Researcher: The binder, an antibody Fv, covers a helical stretch of a DUF4160 domain-containing protein, along with a neighbouring loop and strand.

The target sequence is: MPVVLRVNGYKFWFYEADVNGPPHVHVGREGKEAKFWLDPIREARAGRFKSFELSDIKRIIEDNHAFLLAAWESEKSKHVNS

The starting binder is: VH: QVQLQQSRAELARPGASVKMSCKASGYSFNFPFTQWVKQRPGQALEWIGYIGIFLDHTKNNQKFKDKATLTADKSSSTAYMQLSSLTSDDSAVYYCARNPPRGVYWGQGTTLTVSS VL: DIVLTQSPAILSVTPGDSVSLSCRASQSGRKYLHWYQQRSHESPRLLITYGTKRASGIPSRFSGNGSGTDFTLNINSVETEDFGMYFCQQTYMLLYTFGGGTKLEIK

Modelled complex:
């Protein structure tokens, strides 16, 4: 699973199986993993992240929203065409 | 400062094709998107499409699906738009715009004149 | 596609007047609406992003409000450099559209 975005030690990626649902992204740092919806932007699964970390992640997603949506659509189209 | 430099004005005949460029200069950036916009004299802005240069991903306004082809060169931070099968309706100023977080940088525009 | 309808098409005012420009969307694009100013013979300039947030370097006399389908650009005490075209653009889910524009002209 390629990382599509790295910011402040957070890594953002998609799982192949997830491209059939609503747009979302996985984010990890230091062994923790969370899931965020991309429309609207909100946490779907906090994982073991603390509240301030989730706020930071949300801010990063907001700042990179168009890129993350495009990356998700790019992954979705690869699996539809295969 | 980041600047988007667009290629110079084009004069073309009906039926021809032209290829325009949009190059980022100044500070080095990630260049996530370049959008392209058409404006005929005295008229509204029309969105043509965008290219995600690092994602090999494009999306076009349906109106321009068969008119405009968007490509990019990652190594030079340059986006391209080719317009095909030109008609007088394609005479316009074409802008590129780049969308970093919470901002938009616009090129100066490339004027295309299609005359018989 | 989300169709944006701007009104009025032409707005004639005297410097010092306060005005409101409307942008109405055919369906909700959430907060992903942006306002641009275009003076004669210039490239567009971003004024307001995400419906309400002023872009860097934009005077405080410009403000935006709205979310969903009804958006307003406000200009308090119009100055002579404010005359020109104003466009809204929505960017919801990467299918972008522009409104038809409002021309702000001197009365």

Modeller: Every structure and outcome here is computed, and none comes from an assay. H: and L: mark the binder's heavy and light chains, each numbered sequentially, and target residues have no prefix. The helical face presents hydrophobic A66, F67, L69 and A70 between acidic E62 and D63 at one end and E73 at the other. D39 lies in the loop.

Researcher: What does the swap H:F33L in CDR-H1 do?

Modeller: Predicted affinity increases, and this candidate becomes the current lead. Leucine covers A66, F67 and A70 just as phenylalanine does, while H:Y50 now reaches A70, and H:H57 and L:L94 reach E73. The smaller hydrophobic side chain may let its neighbours settle closer.

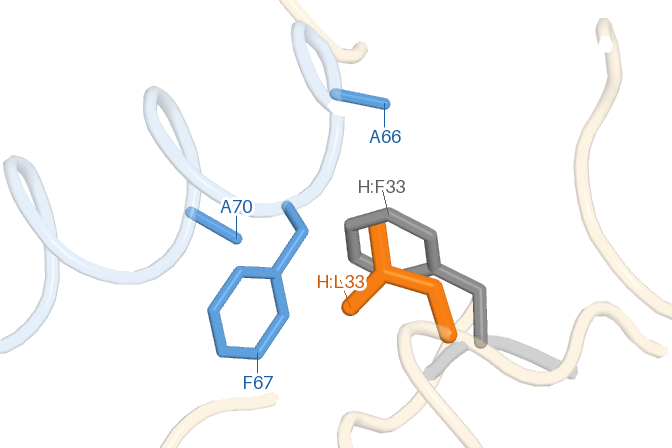
H:F33L beside A66, F67 and A70, with the old side chain gray, the new one orange and target residues blue. Here and below, any dashes link polar atoms that lie close in one sampled model; the discussion ignores those that don't recur across predictions.

Researcher: And H:P32V in CDR-H1 with H:R102Q in CDR-H3?

Modeller: The candidate scores level with the current lead, which stays. Valine, like proline, only grazes F67. Glutamine replaces arginine's contact with D63 by a hydrogen bond to its backbone, so a positive charge there may be dispensable.

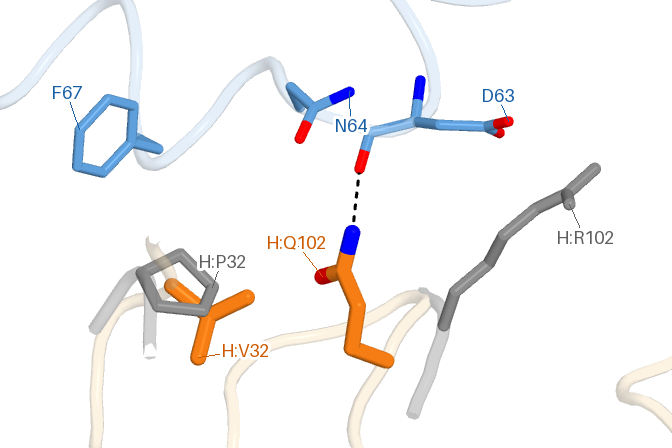
H:R102Q and H:P32V with D63, N64 and F67.

Researcher: What about H:L55F in CDR-H2 with L:Y50W in CDR-L2?

Modeller: The modelled interface deteriorates. Leucine rests against F67, A70 and A71, whereas phenylalanine finds no lasting contact. Tryptophan touches I41, E62 and H65 but lacks tyrosine's hydrogen bond to the E62 backbone. The L:K31 salt bridge to E62 and the L:M93 contact with L69 also go. Either swap could be responsible.

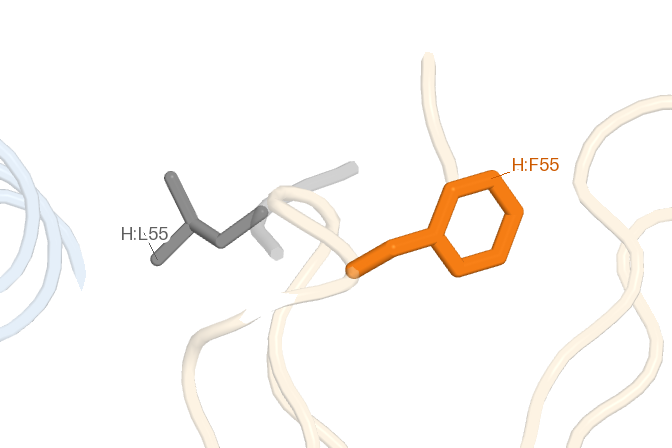
H:L55F, with the old binder laid onto the new pose and no target residue near enough to draw.

Researcher: How does H:F31N in CDR-H1 fare?

Modeller: Predicted affinity is essentially unchanged, so the swap is not kept. Phenylalanine has no stable hold on the target, and asparagine's new contact with F67 seems to add little.

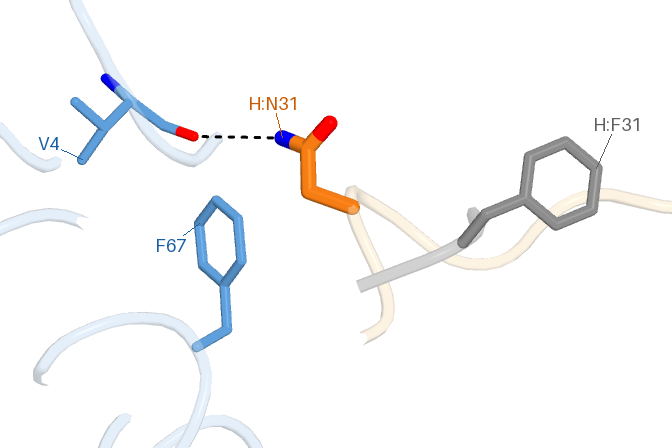
H:F31N near V4 and F67.

Researcher: What happens with L:R30N in CDR-L1?

Modeller: It is predicted to impair binding severely. Arginine forms a salt bridge with D39 and leans on P40. The short, neutral asparagine holds neither, and neighbouring L:K31 loses its bridge to E62. Arginine's reach and charge probably help anchor this loop.

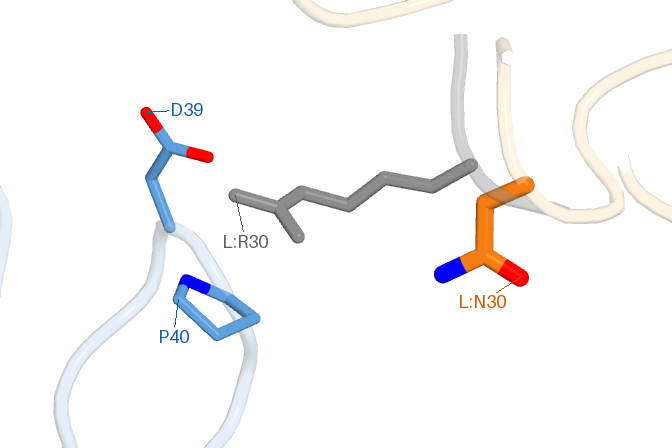
L:R30N beside D39 and P40.

Researcher: And H:H57F in CDR-H2?

Modeller: This candidate scores below the current lead. Both rings lie against A70, E73 and S74, but H:K59 loses its salt bridge to E73 and H:Y50 its contact with A70. A larger ring with no hydrogen-bonding atoms may suit this polar edge less well.

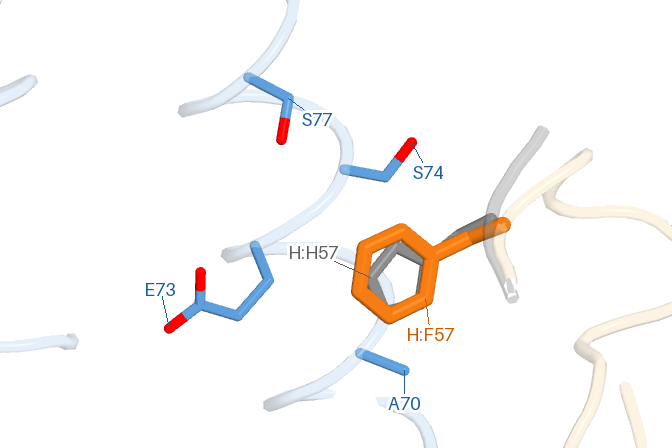
H:H57F with A70, E73, S74 and S77.

Researcher: What comes of H:Y50E in CDR-H2 with H:R102H?

Modeller: Predicted affinity decreases sharply. In the current lead these positions touch A70 and D63, but the candidate cannot be placed reliably. Adding an acid and removing a positive charge plausibly suits this acidic surface poorly, though the effects cannot be separated.

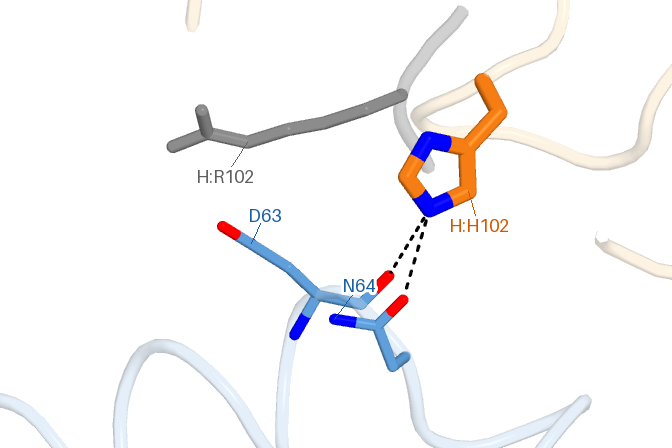
H:R102H near D63 and N64.

Researcher: How about L:R30Y?

Modeller: The modelled interface deteriorates, though less than with asparagine. Tyrosine only brushes D39, giving up the salt bridge and the P40 contact. Its bulk apparently cannot stand in for the charge.

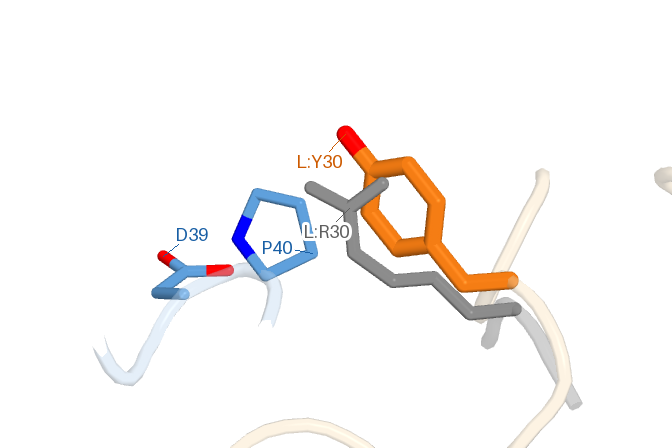
L:R30Y beside D39 and P40.

Researcher: And H:L55N together with L:R30N?

Modeller: The pair scores far below the current lead, and its placement is uncertain. It removes both the leucine over F67, A70 and A71 and the arginine at D39. L:R30N is already very costly alone, so this says little about H:L55N.

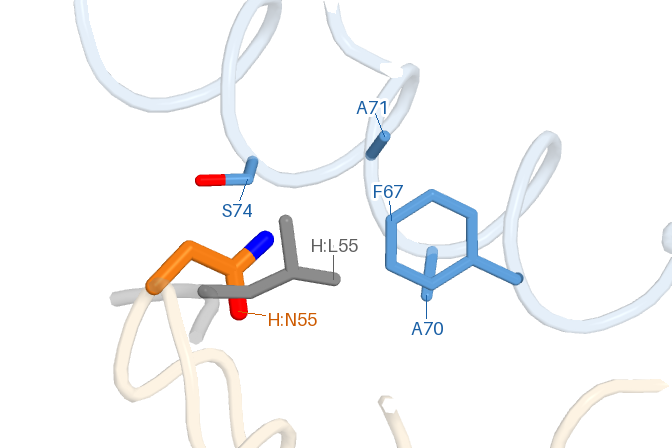
H:L55N, laid onto the earlier design's pose, with F67, A70, A71 and S74.

Researcher: What does L:Y92R in CDR-L3 do?

Modeller: Predicted affinity decreases steeply. Tyrosine lies against D39 and hydrogen-bonds to it. Arginine makes a salt bridge instead, but the binder shifts on the target. The ring may help set the orientation, and with L:R30 already serving D39, another cation may offer little.

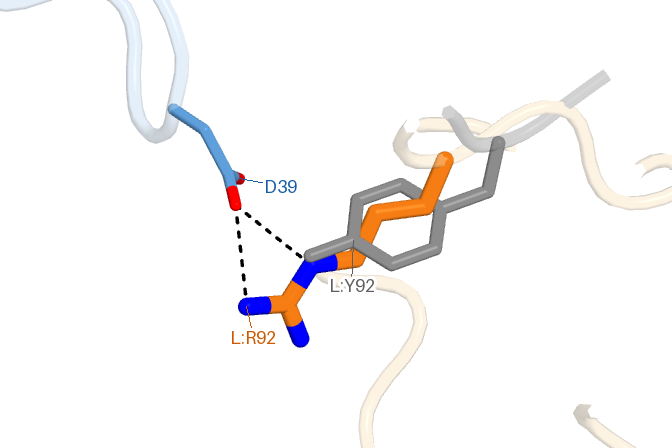
L:Y92R next to D39.

Researcher: What about H:D56L in CDR-H2?

Modeller: The swap is predicted to impair binding greatly, leaving no trustworthy arrangement of the complex. Aspartate only skims S74, so the contacts do not explain this. It might support the shape of its loop.

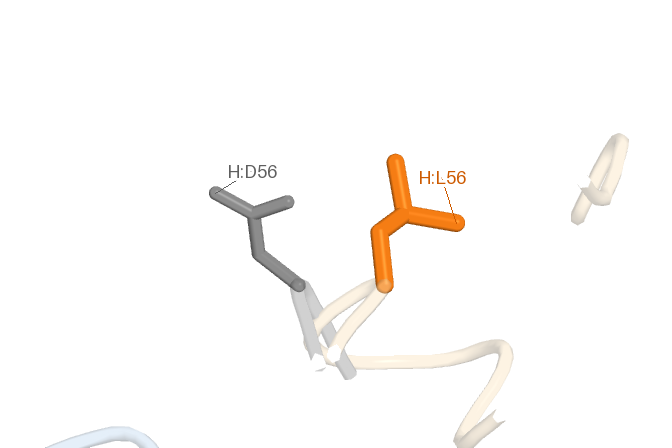
H:D56L, laid onto the earlier design's pose, with no target residue near enough to draw.

Researcher: And H:L33T?

Modeller: The modelled interface deteriorates badly, and the binder's position becomes unclear. Threonine is shorter and more polar than leucine, and probably cannot cover A66, F67 and A70. Among the three residues tried here, a medium-sized hydrophobic one fits best.

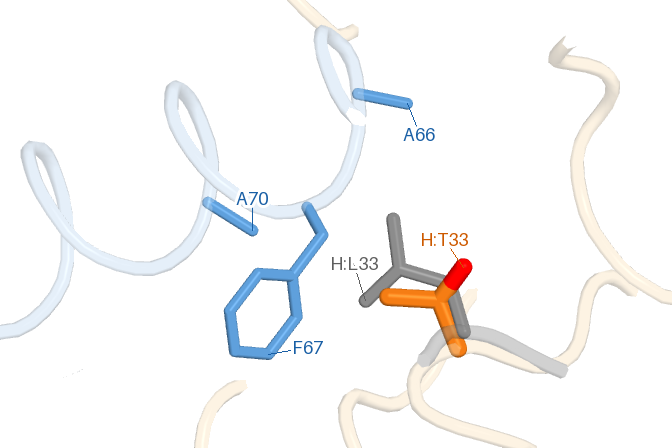
H:L33T with A66, F67 and A70.

Researcher: How does L:R30F compare?

Modeller: It scores far below the current lead. Phenylalanine keeps no hold on D39 or P40, the L:K31 bridge to E62 disappears, and L:Y92 no longer rests against D39. All three neutral replacements lose ground, which suggests that the charge matters.

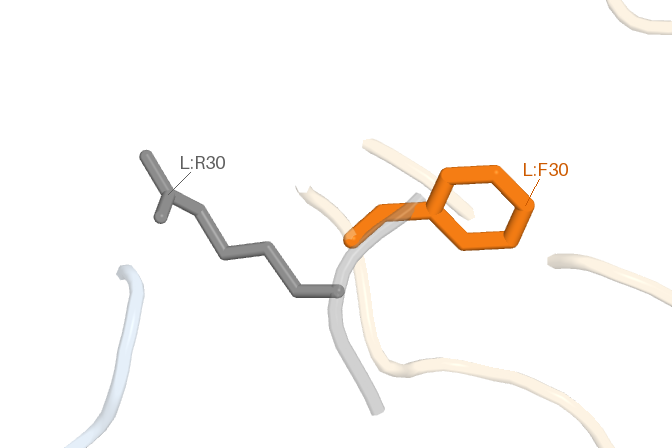
L:R30F, with the old binder laid onto the new pose and no target residue near enough to draw.

Researcher: What happens with H:R102T plus L:Y96W in CDR-L3?

Modeller: Predicted affinity decreases markedly, with no dependable docking. In the current lead, arginine touches D63 and tyrosine just reaches A66. Threonine may be too short, or tryptophan may crowd the site, but neither is tried alone.

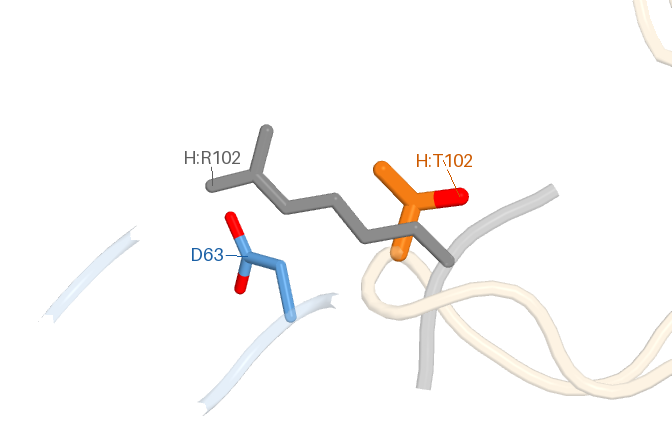
H:R102T, laid onto the earlier design's pose, near D63.

Researcher: And H:L55Y with H:R102K?

Modeller: Together they are predicted to impair binding substantially. Lysine stays against D63 and adds a salt bridge. Tyrosine keeps F67 and A71 and picks up V4 and S74, but it leaves A70, as does H:Y50. Uncovering A70 may outweigh the gains, although neither swap can be singled out.

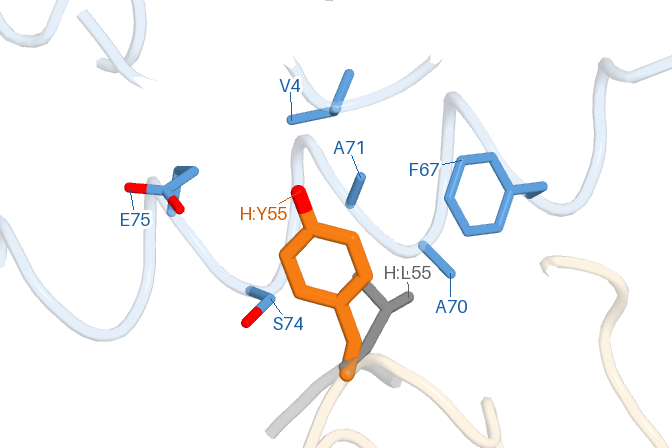
H:L55Y with V4, F67, A70, A71, S74 and E75.

Researcher: What about H:Y50W with L:K53R in CDR-L2?

Modeller: The modelled interface improves, and both swaps enter the current lead. Tryptophan keeps tyrosine's contact with A70, perhaps covering it more fully. Lysine pairs with E62, whereas arginine bridges to D63, leaving E62 still paired with L:K31. Spreading the charges across both acids may help, but either swap could supply the gain.

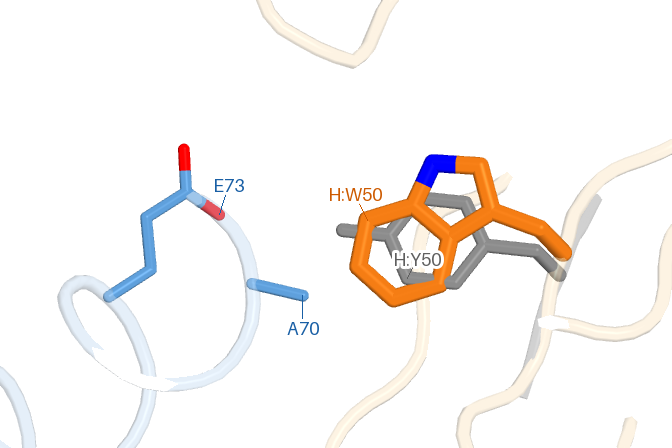
H:Y50W near A70 and E73.

Researcher: Which design comes out best overall?

Modeller: The one carrying H:F33L, H:Y50W and L:K53R. It scores far above the start, and its predicted interface is moderately confident.

Its sequence is: VH: QVQLQQSRAELARPGASVKMSCKASGYSFNFPLTQWVKQRPGQALEWIGWIGIFLDHTKNNQKFKDKATLTADKSSSTAYMQLSSLTSDDSAVYYCARNPPRGVYWGQGTTLTVSS VL: DIVLTQSPAILSVTPGDSVSLSCRASQSGRKYLHWYQQRSHESPRLLITYGTRRASGIPSRFSGNGSGTDFTLNINSVETEDFGMYFCQQTYMLLYTFGGGTKLEIK

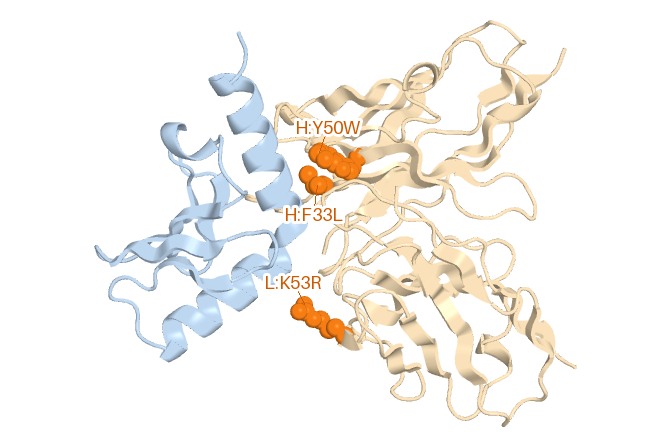
The whole final complex, with the target pale blue, the binder pale orange and the side chains that differ from the start as orange spheres.

Researcher: So what does this target want from a binder?

Modeller: The predictions favor well-fitted hydrophobic side chains over the middle of the helical face, with charged and polar partners around it. H:L33, H:W50, H:L55 and L:L94 all meet at A70, and the leucines extend that cover to A66, F67, L69 and A71. Around them, the best design pairs L:R30 with D39, L:K31 with E62, L:R53 with D63 and H:K59 with E73. Hydrogen-bonding rings complete the rim, with L:Y92 at D39, L:Y50 at the E62 backbone and H:H57 at E73.

The predictions argue against neutral replacements for L:R30, threonine in place of H:L33, phenylalanine for H:H57 and leucine for H:D56. Aromatic replacements for H:L55 also look unfavorable, though they appear only in paired swaps. Even on this acidic surface, an extra positive charge can cost more than it brings when it displaces a well-seated residue such as L:Y92.